# Shaping a nanobody against a bacterial dehydratase

The target is a 3-hydroxyacyl-(acyl-carrier-protein) dehydratase from Betaproteobacteria, possibly one domain of a larger protein. Its site combines a greasy helix (Val29, Val30, Leu32, Ala36), an exposed strand edge (Cys50 to Ile52), and a rim that includes Ala15, Pro27 and Phe57.

Target sequence: MIHETSVTVAADHPAFAGHFPGRPILPGVVLLGWAAKALGDVLGRTVPPCDIASAKFLRPVAPGTRLVIRLTQQPSGAWRFDIVDGSDAVATGSLKVPAA

Starting nanobody: QVQLQESGGGLVQAGGSLRLSCAASGNTSRLSVYGWYRQAPGKERELVASILLGVLRLYADSVKGRFTISRDNAKNTVYLQMNSLKPEDTAVYYCAAATLASVDGGGVGEDDYQYWGQGTQVTVSS

Folding the sequences together gives this model.
Amino acid sequence: MIHETSVTVAADHPAFAGHFPGRPILPGVVLLGWAAKALGDVLGRTVPPCDIASAKFLRPVAPGTRLVIRLTQQPSGAWRFDIVDGSDAVATGSLKVPAA
Amino acid sequence: QVQLQESGGGLVQAGGSLRLSCAASGNTSRLSVYGWYRQAPGKERELVASILLGVLRLYADSVKGRFTISRDNAKNTVYLQMNSLKPEDTAVYYCAAATLASVDGGGVGEDDYQYWGQGTQVTVSS
């Protein structure tokens, strides 16, 4: 089952200050944070610190972009995330969640 | 404006354990990423572990299952618990920190960290 949620990147997001003047680009750490929060919403709980099994950042993200975060549980129990801007893949990876 | 102070290094026998601490002081409220790096004699400095946003942990393959990074937000302190130590773990261990604005979307590389501690020596004897 695929779980989806959307996030619009606020044009005034504080991570754009200094990153980079004239070329605002959302840091990948912010994307990972949104994936972790989305996973917490799917699980109905605050997610304990979890391990990043993999992460790839494929495209830069500008202010105002609407992103869709897709979560799929793999047979291993790990959670694959795919973050997209329309048809363009932005980030992909996998999170391992400790047992509750 | 930010100072990082490592402690907890020392001499330990192979198979033993150590816990490193990194106390952050100064203007720390915007720090979102902490990492532990190490540098062995004759080698380049390498990432050991990082903790992002207090909730996501990343480990070098060589330490997975043996080392655990954690953060105590109330104390502004990051820990590295090192178990099952090997002589190959002998190095100077550095704490590093960055804000969200300084971290590139391509990962958290050494050049992305704005603040570094002085290092603490860990020596693992056979």

Numbering runs sequentially along each chain, without an antibody scheme. The nanobody's CDR2 loop lies along the strand edge, while CDR3 reaches the helix. Every structure and outcome here is a computed estimate, with nothing measured. Each variant changes the template, meaning the best design so far.

## G105R

What does an arginine do in CDR3? G105R leaves predicted binding essentially unchanged. Glycine hardly touches the target, whereas arginine rests against target Ile25 and Pro60 and forms a backbone hydrogen bond with Gly28. Binder Val33 and Val103 lose target Val29, perhaps cancelling the gain. The template stays.

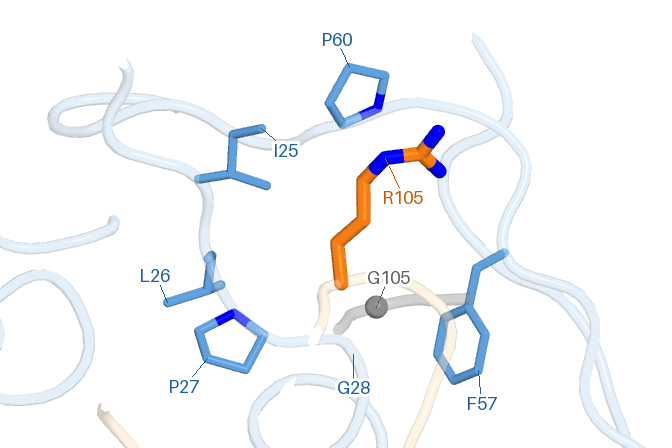
G105R near target Ile25, Gly28 and Pro60, with the old side chain gray, the new one orange and target residues blue. The close-ups each come from a single predicted structure, whose polar contacts are dashed; a bond that most other predictions lack is treated as absent in the text.

## L52K/L56M/L58R

What if three CDR2 leucines change together? L52K/L56M/L58R sharply reduces predicted binding, leaving no reliable pose. The leucines cover target Val29, Leu32, Ala36 and Ile52. Two new charges probably suit this oily surface poorly, though no single change can be blamed.

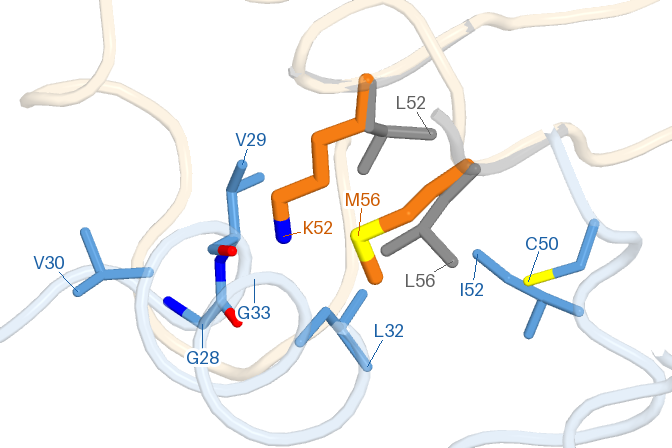
L52K and L56M, laid onto the template's pose, near target Val29, Leu32 and Ile52.

## L56N/R57K

How do asparagine and lysine fare in CDR2? L56N/R57K is expected to hurt badly, and the binder finds no convincing placement. In the template, Leu56 nestles among target Leu32, Ala36 and Ile52, and Arg57 forms a salt bridge with target Asp51. Lysine keeps the charge, making polar asparagine the likelier culprit.

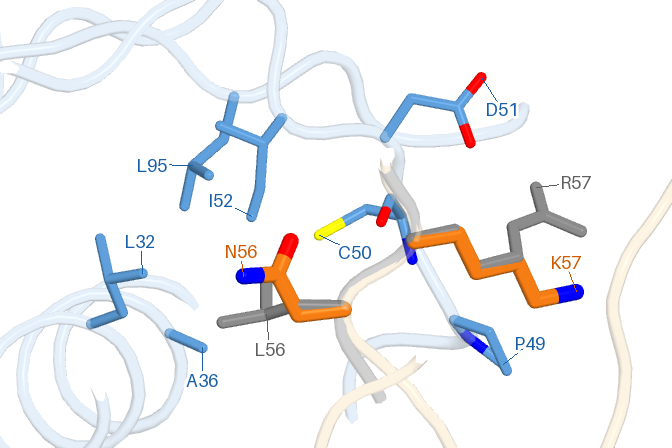
L56N/R57K, laid onto the template's pose, near target Leu32, Asp51 and Ile52.

## L52Y/A101S

What about a ring in CDR2 and a hydroxyl in CDR3? L52Y/A101S improves predicted binding and becomes the template. Binder Leu52 reaches only target Val29, while tyrosine also spans target Leu32 and Ile52. Ser101, like alanine, only grazes the surface. The broader packing is a plausible cause, although the changes are not separated.

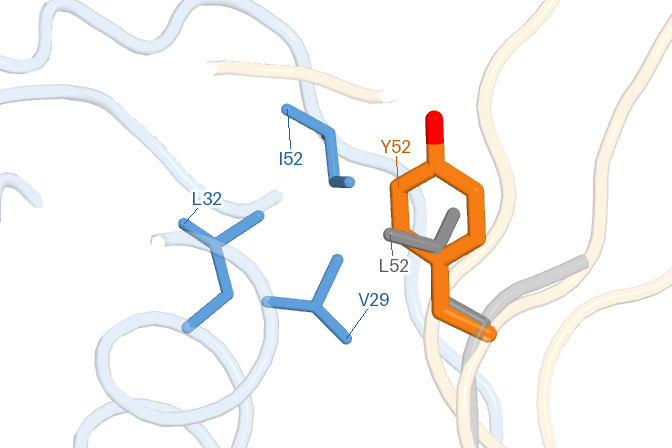
L52Y beside target Val29, Leu32 and Ile52.

## Y52I/Y59N

What happens when two CDR2 tyrosines shrink? Predicted binding is reduced with Y52I/Y59N. Isoleucine keeps target Val29 but gives up target Leu32 and Ile52, while binder position 59 merely brushes Asp51 either way. The ring's reach at position 52 appears to matter.

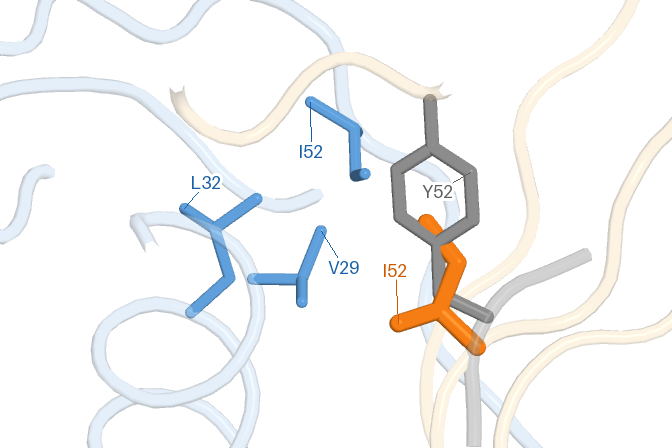
Y52I beside target Val29, Leu32 and Ile52.

## V55W/V103Y

How do aromatics compare with two valines? V55W/V103Y brings a large drop in predicted binding and no dependable pose. In the template, these valines make backbone hydrogen bonds to target Cys50 and His19, respectively. Either bulky ring might crowd those close approaches.

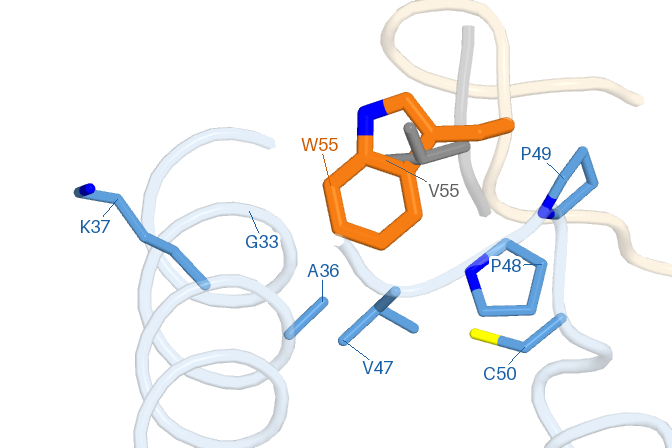
V55W near target Ala36, Val47, Pro49 and Cys50.

## G106L

What does a side chain do at position 106? G106L is expected to help, and it joins the template. Where glycine only skims the surface, leucine settles onto target Ala55 and Phe57. Covering that nonpolar patch seems to outweigh losing binder Gly105's hydrogen bond to target Gly28 and binder Tyr52's contact with Leu32.

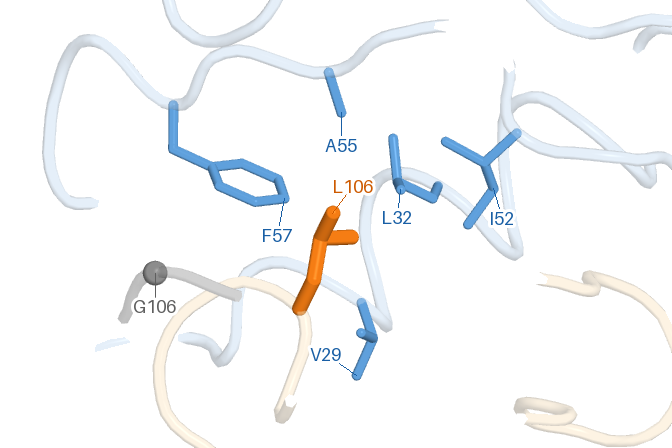
G106L near target Ala55 and Phe57, with the old binder laid onto the new pose.

## L106Q

How does glutamine compare here? L106Q reduces predicted binding. The polar side chain loses target Ala55 and scarcely meets Phe57, suggesting that leucine's greasy character counts.

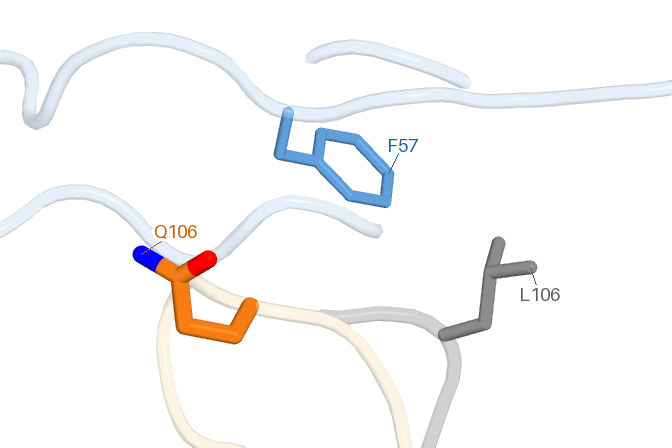
L106Q beside target Phe57, with the old binder laid onto the new pose.

## L53F/L106Q

And glutamine paired with a CDR2 phenylalanine? With L53F/L106Q, predicted binding is about level, so the template stays. Phe53 lies against target Val29 and Gly33, which leucine only grazes. Gln106 now packs against target Phe57 and hydrogen-bonds to the backbone there and at Gly28. Since L106Q alone is expected to hurt, Phe53 appears to compensate.

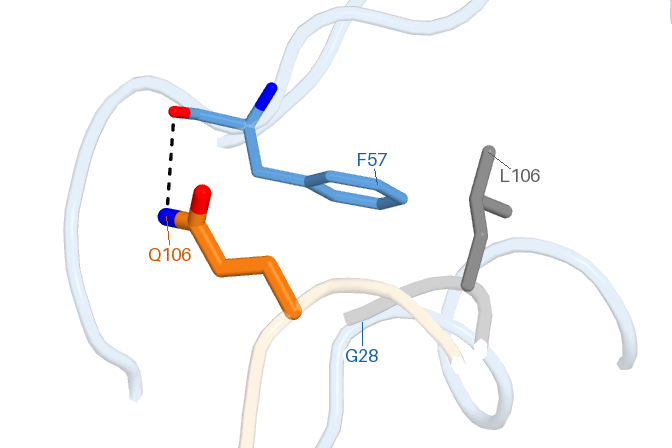
L106Q beside target Gly28 and Phe57, with the old binder laid onto the new pose.

## R57L/L100Y

What follows from trading a charge for leucine and a leucine for a ring? R57L/L100Y is expected to hurt, and the pose shifts. Binder Leu57 keeps the backbone bonds to target Cys50 and Ile52 but cannot form the Asp51 salt bridge. Tyr100 leaves target Ala15, Val29 and Val30 for Pro27. Either loss could be responsible.

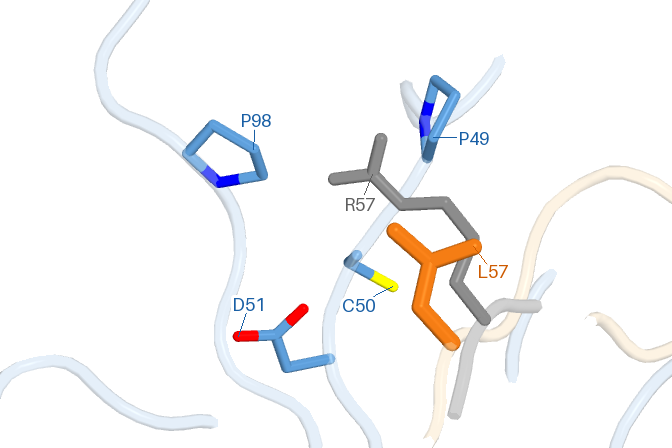
R57L beside target Pro49, Cys50 and Asp51.

## L100W/L106W

How do two tryptophans behave in CDR3? Predicted binding falls steeply with L100W/L106W. Trp100 keeps target Ala15 and Val30 but loses Val29, while Trp106 leaves target Ala55 and spreads from Phe57 to Pro60. These contacts do not explain so large a drop, though the bulk may strain the loop.

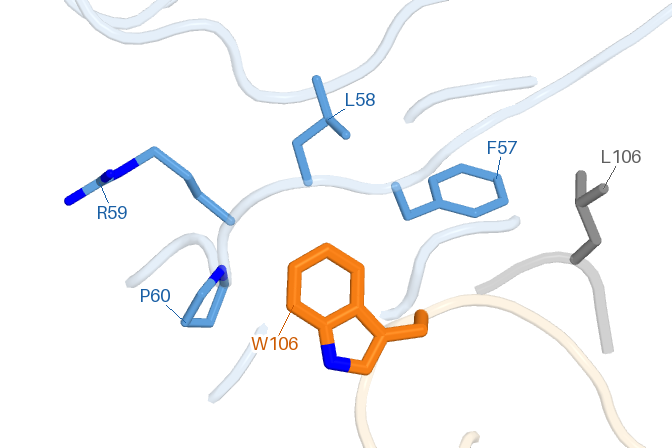
L106W along target Phe57 to Pro60, with the old binder laid onto the new pose.

## L56G/S101N/G105R

What about changing both loops at once? L56G/S101N/G105R greatly reduces predicted binding, and no credible pose emerges. Glycine removes the side chain lodged among target Leu32, Ala36, Ile52 and Leu95, a likely cause given that G105R was neutral earlier. Replacing Ser101, which bonds to target Ala17's backbone, may contribute.

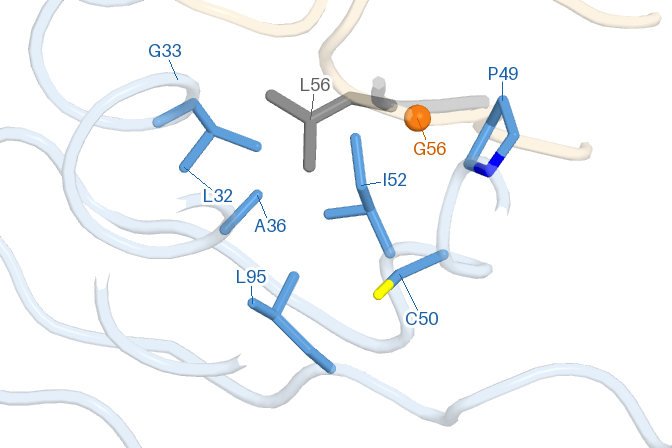
L56G among target Leu32, Ala36, Ile52 and Leu95.

## L58W/L100Y

How do rings serve at positions 58 and 100? L58W/L100Y lowers predicted binding. Despite its size, Trp58 largely loses leucine's contact with target Ile52. Tyr100 keeps target Ala15 and Val30 but swaps Val29 for Pro27, again hinting that a ring fits there less well.

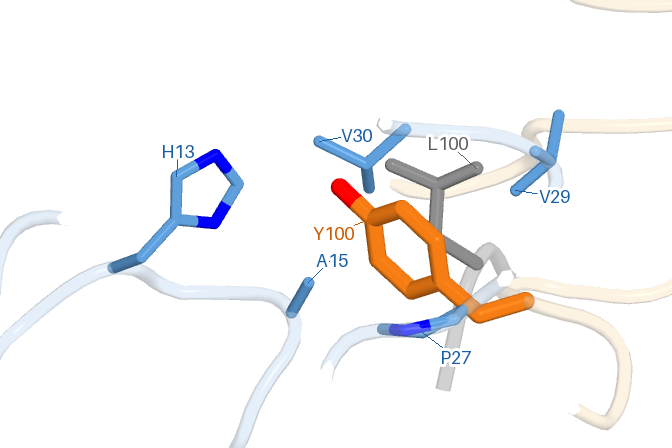
L100Y near target Ala15, Pro27, Val29 and Val30.

## L53F/V103I/G107E

What does phenylalanine do alongside two CDR3 changes? Predicted binding is improved by L53F/V103I/G107E, which becomes the template. Phe53 covers target Val29, Val30 and Gly33, Ile103 rests on Pro27, and Glu107 leans on Phe57, all replacing faint or absent contacts. Binder Leu106 trades target Ala55 for a backbone bond to Gly28. The benefit may be shared among all three changes.

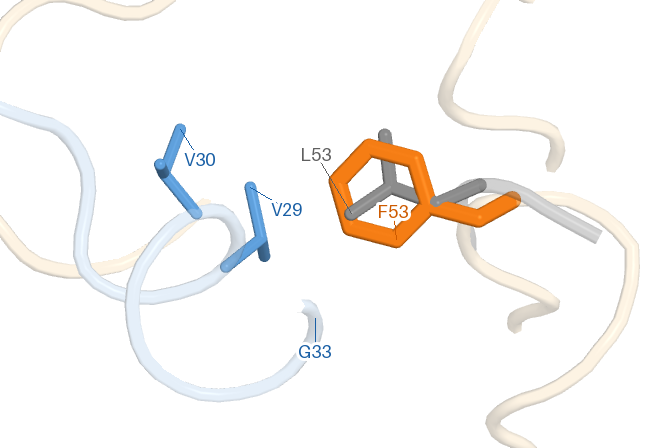
L53F beside target Val29, Val30 and Gly33.

## V55I/L58N

What do isoleucine and asparagine bring to the strand edge? V55I/L58N is expected to help and is carried forward. Ile55 preserves the backbone bond to target Cys50, and binder Arg57 now packs against that cysteine too. Asn58 mostly gives up target Ile52, so the contacts offer little explanation for the gain.

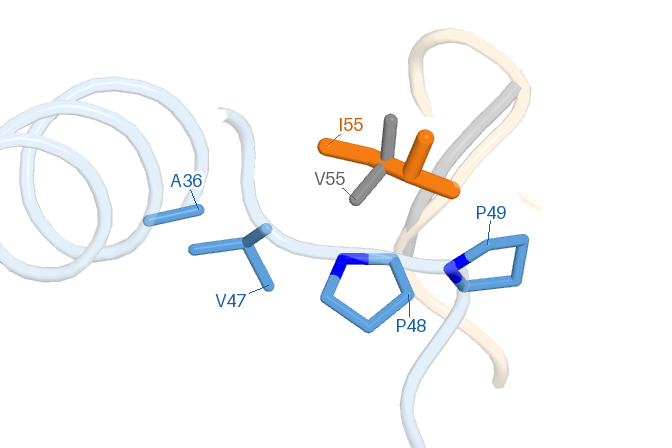
V55I near target Ala36, Val47, Pro48 and Pro49.

## G54L/G105R/L106A

What if two glycines grow while a leucine shrinks? G54L/G105R/L106A is expected to hurt considerably. Leu54 and Arg105 add no firm contact. Ala106 keeps target Gly28 and Phe57 but loses Arg59 and Pro60, which leucine reaches in this template. Replacing the glycines may also restrict backbone shapes the loops need.

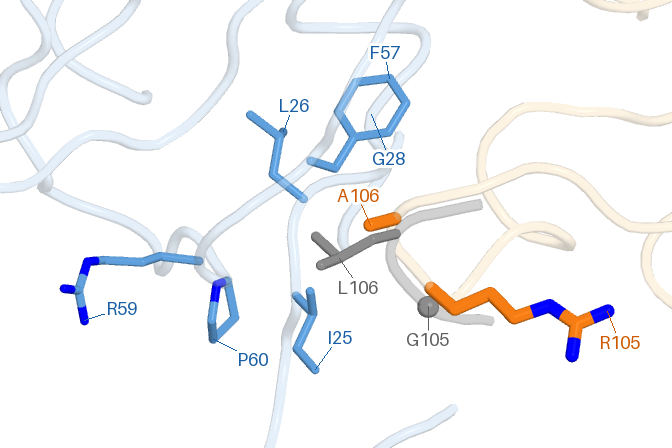
G105R and L106A near target Gly28, Phe57, Arg59 and Pro60.

## L56D/Y59V/L100F

How does an acid fare at position 56, with two other swaps? L56D/Y59V/L100F cuts predicted binding drastically and leaves the pose uncertain. Aspartate would bury a charge in the target's greasy pocket, probably the main cost. Binder Tyr59 has little contact to lose, but Phe100 could disturb packing against target Ala15 and Val30.

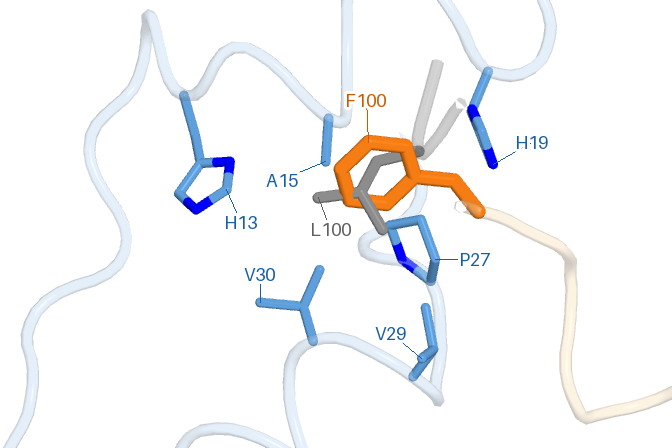
L100F near target Ala15, Val29 and Val30.

## L56P/G105A

What do proline and alanine do? Predicted binding is far lower for L56P/G105A, with no trustworthy pose. Proline lacks leucine's reach toward target Leu32 and Leu95, and it could distort the backbone beside the strand pairing. Binder Gly105 hardly contacts the target, making alanine the less obvious suspect.

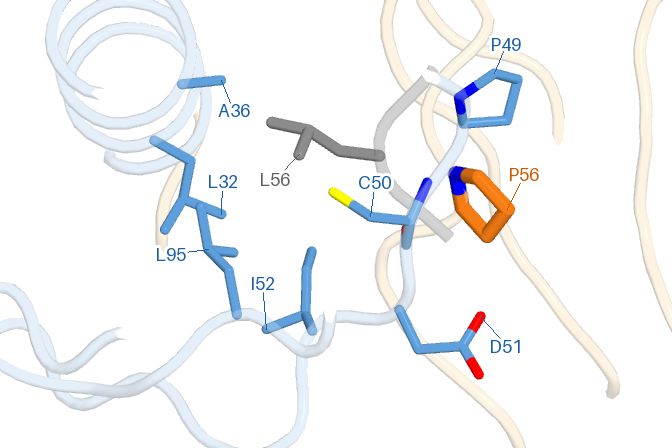
L56P, laid onto the template's pose, near target Leu32, Ile52 and Leu95.

## L106D

How does aspartate compare with leucine in CDR3? L106D reduces predicted binding. Asp106 adds hydrogen bonds to the backbone of target Gly28 and Val29 and keeps Phe57, but loses Arg59 and Pro60. Binder Ile103 also slips off target Pro27. The new bonds apparently cannot repay the lost packing and the cost of stripping water from a charge.

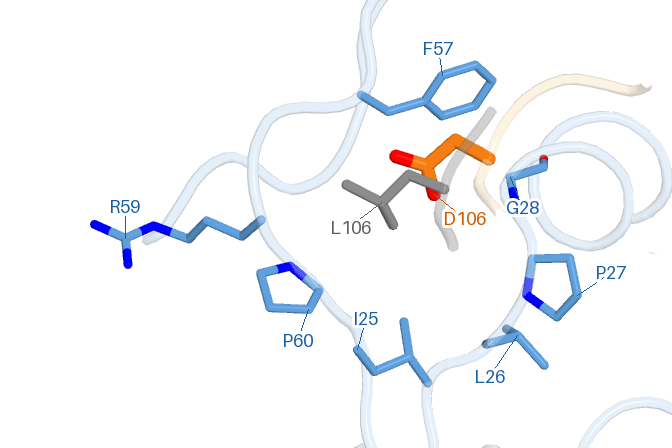
L106D near target Gly28, Phe57, Arg59 and Pro60.

## The resulting design

The best design carries L52Y/L53F/V55I/L58N/A101S/V103I/G106L/G107E. Its predicted binding is far better than the starting nanobody's, and its interface is modelled with confidence.

Final sequence: QVQLQESGGGLVQAGGSLRLSCAASGNTSRLSVYGWYRQAPGKERELVASIYFGILRNYADSVKGRFTISRDNAKNTVYLQMNSLKPEDTAVYYCAAATLSSIDGLEVGEDDYQYWGQGTQVTVSS

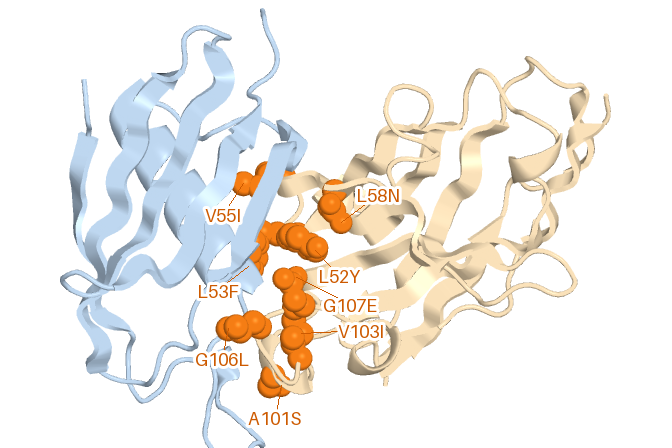
The final complex, with the target pale blue, the binder pale orange and side chains that differ from the start as orange spheres.

## What this target wants

The predictions favor a CDR2 that pairs its backbone with target Cys50 and Ile52, with binder Arg57 bridging to Asp51. They favor aromatics at binder positions 52 and 53 over the target's helix, and leucine at 56 in the pocket beside it. Every replacement of Leu56 loses a reliable pose, although each comes with other changes.

In CDR3, they favor leucine at 100 against target Ala15 and Val30, and at 106 against Phe57, with binder Ile103 on Pro27 as a plausible support. They argue against charges on the helix's greasy face, rings at binder position 100, and a polar residue at 106 without compensation elsewhere. Well-fitted nonpolar packing appears to count for more here than sheer bulk or extra hydrogen bonds.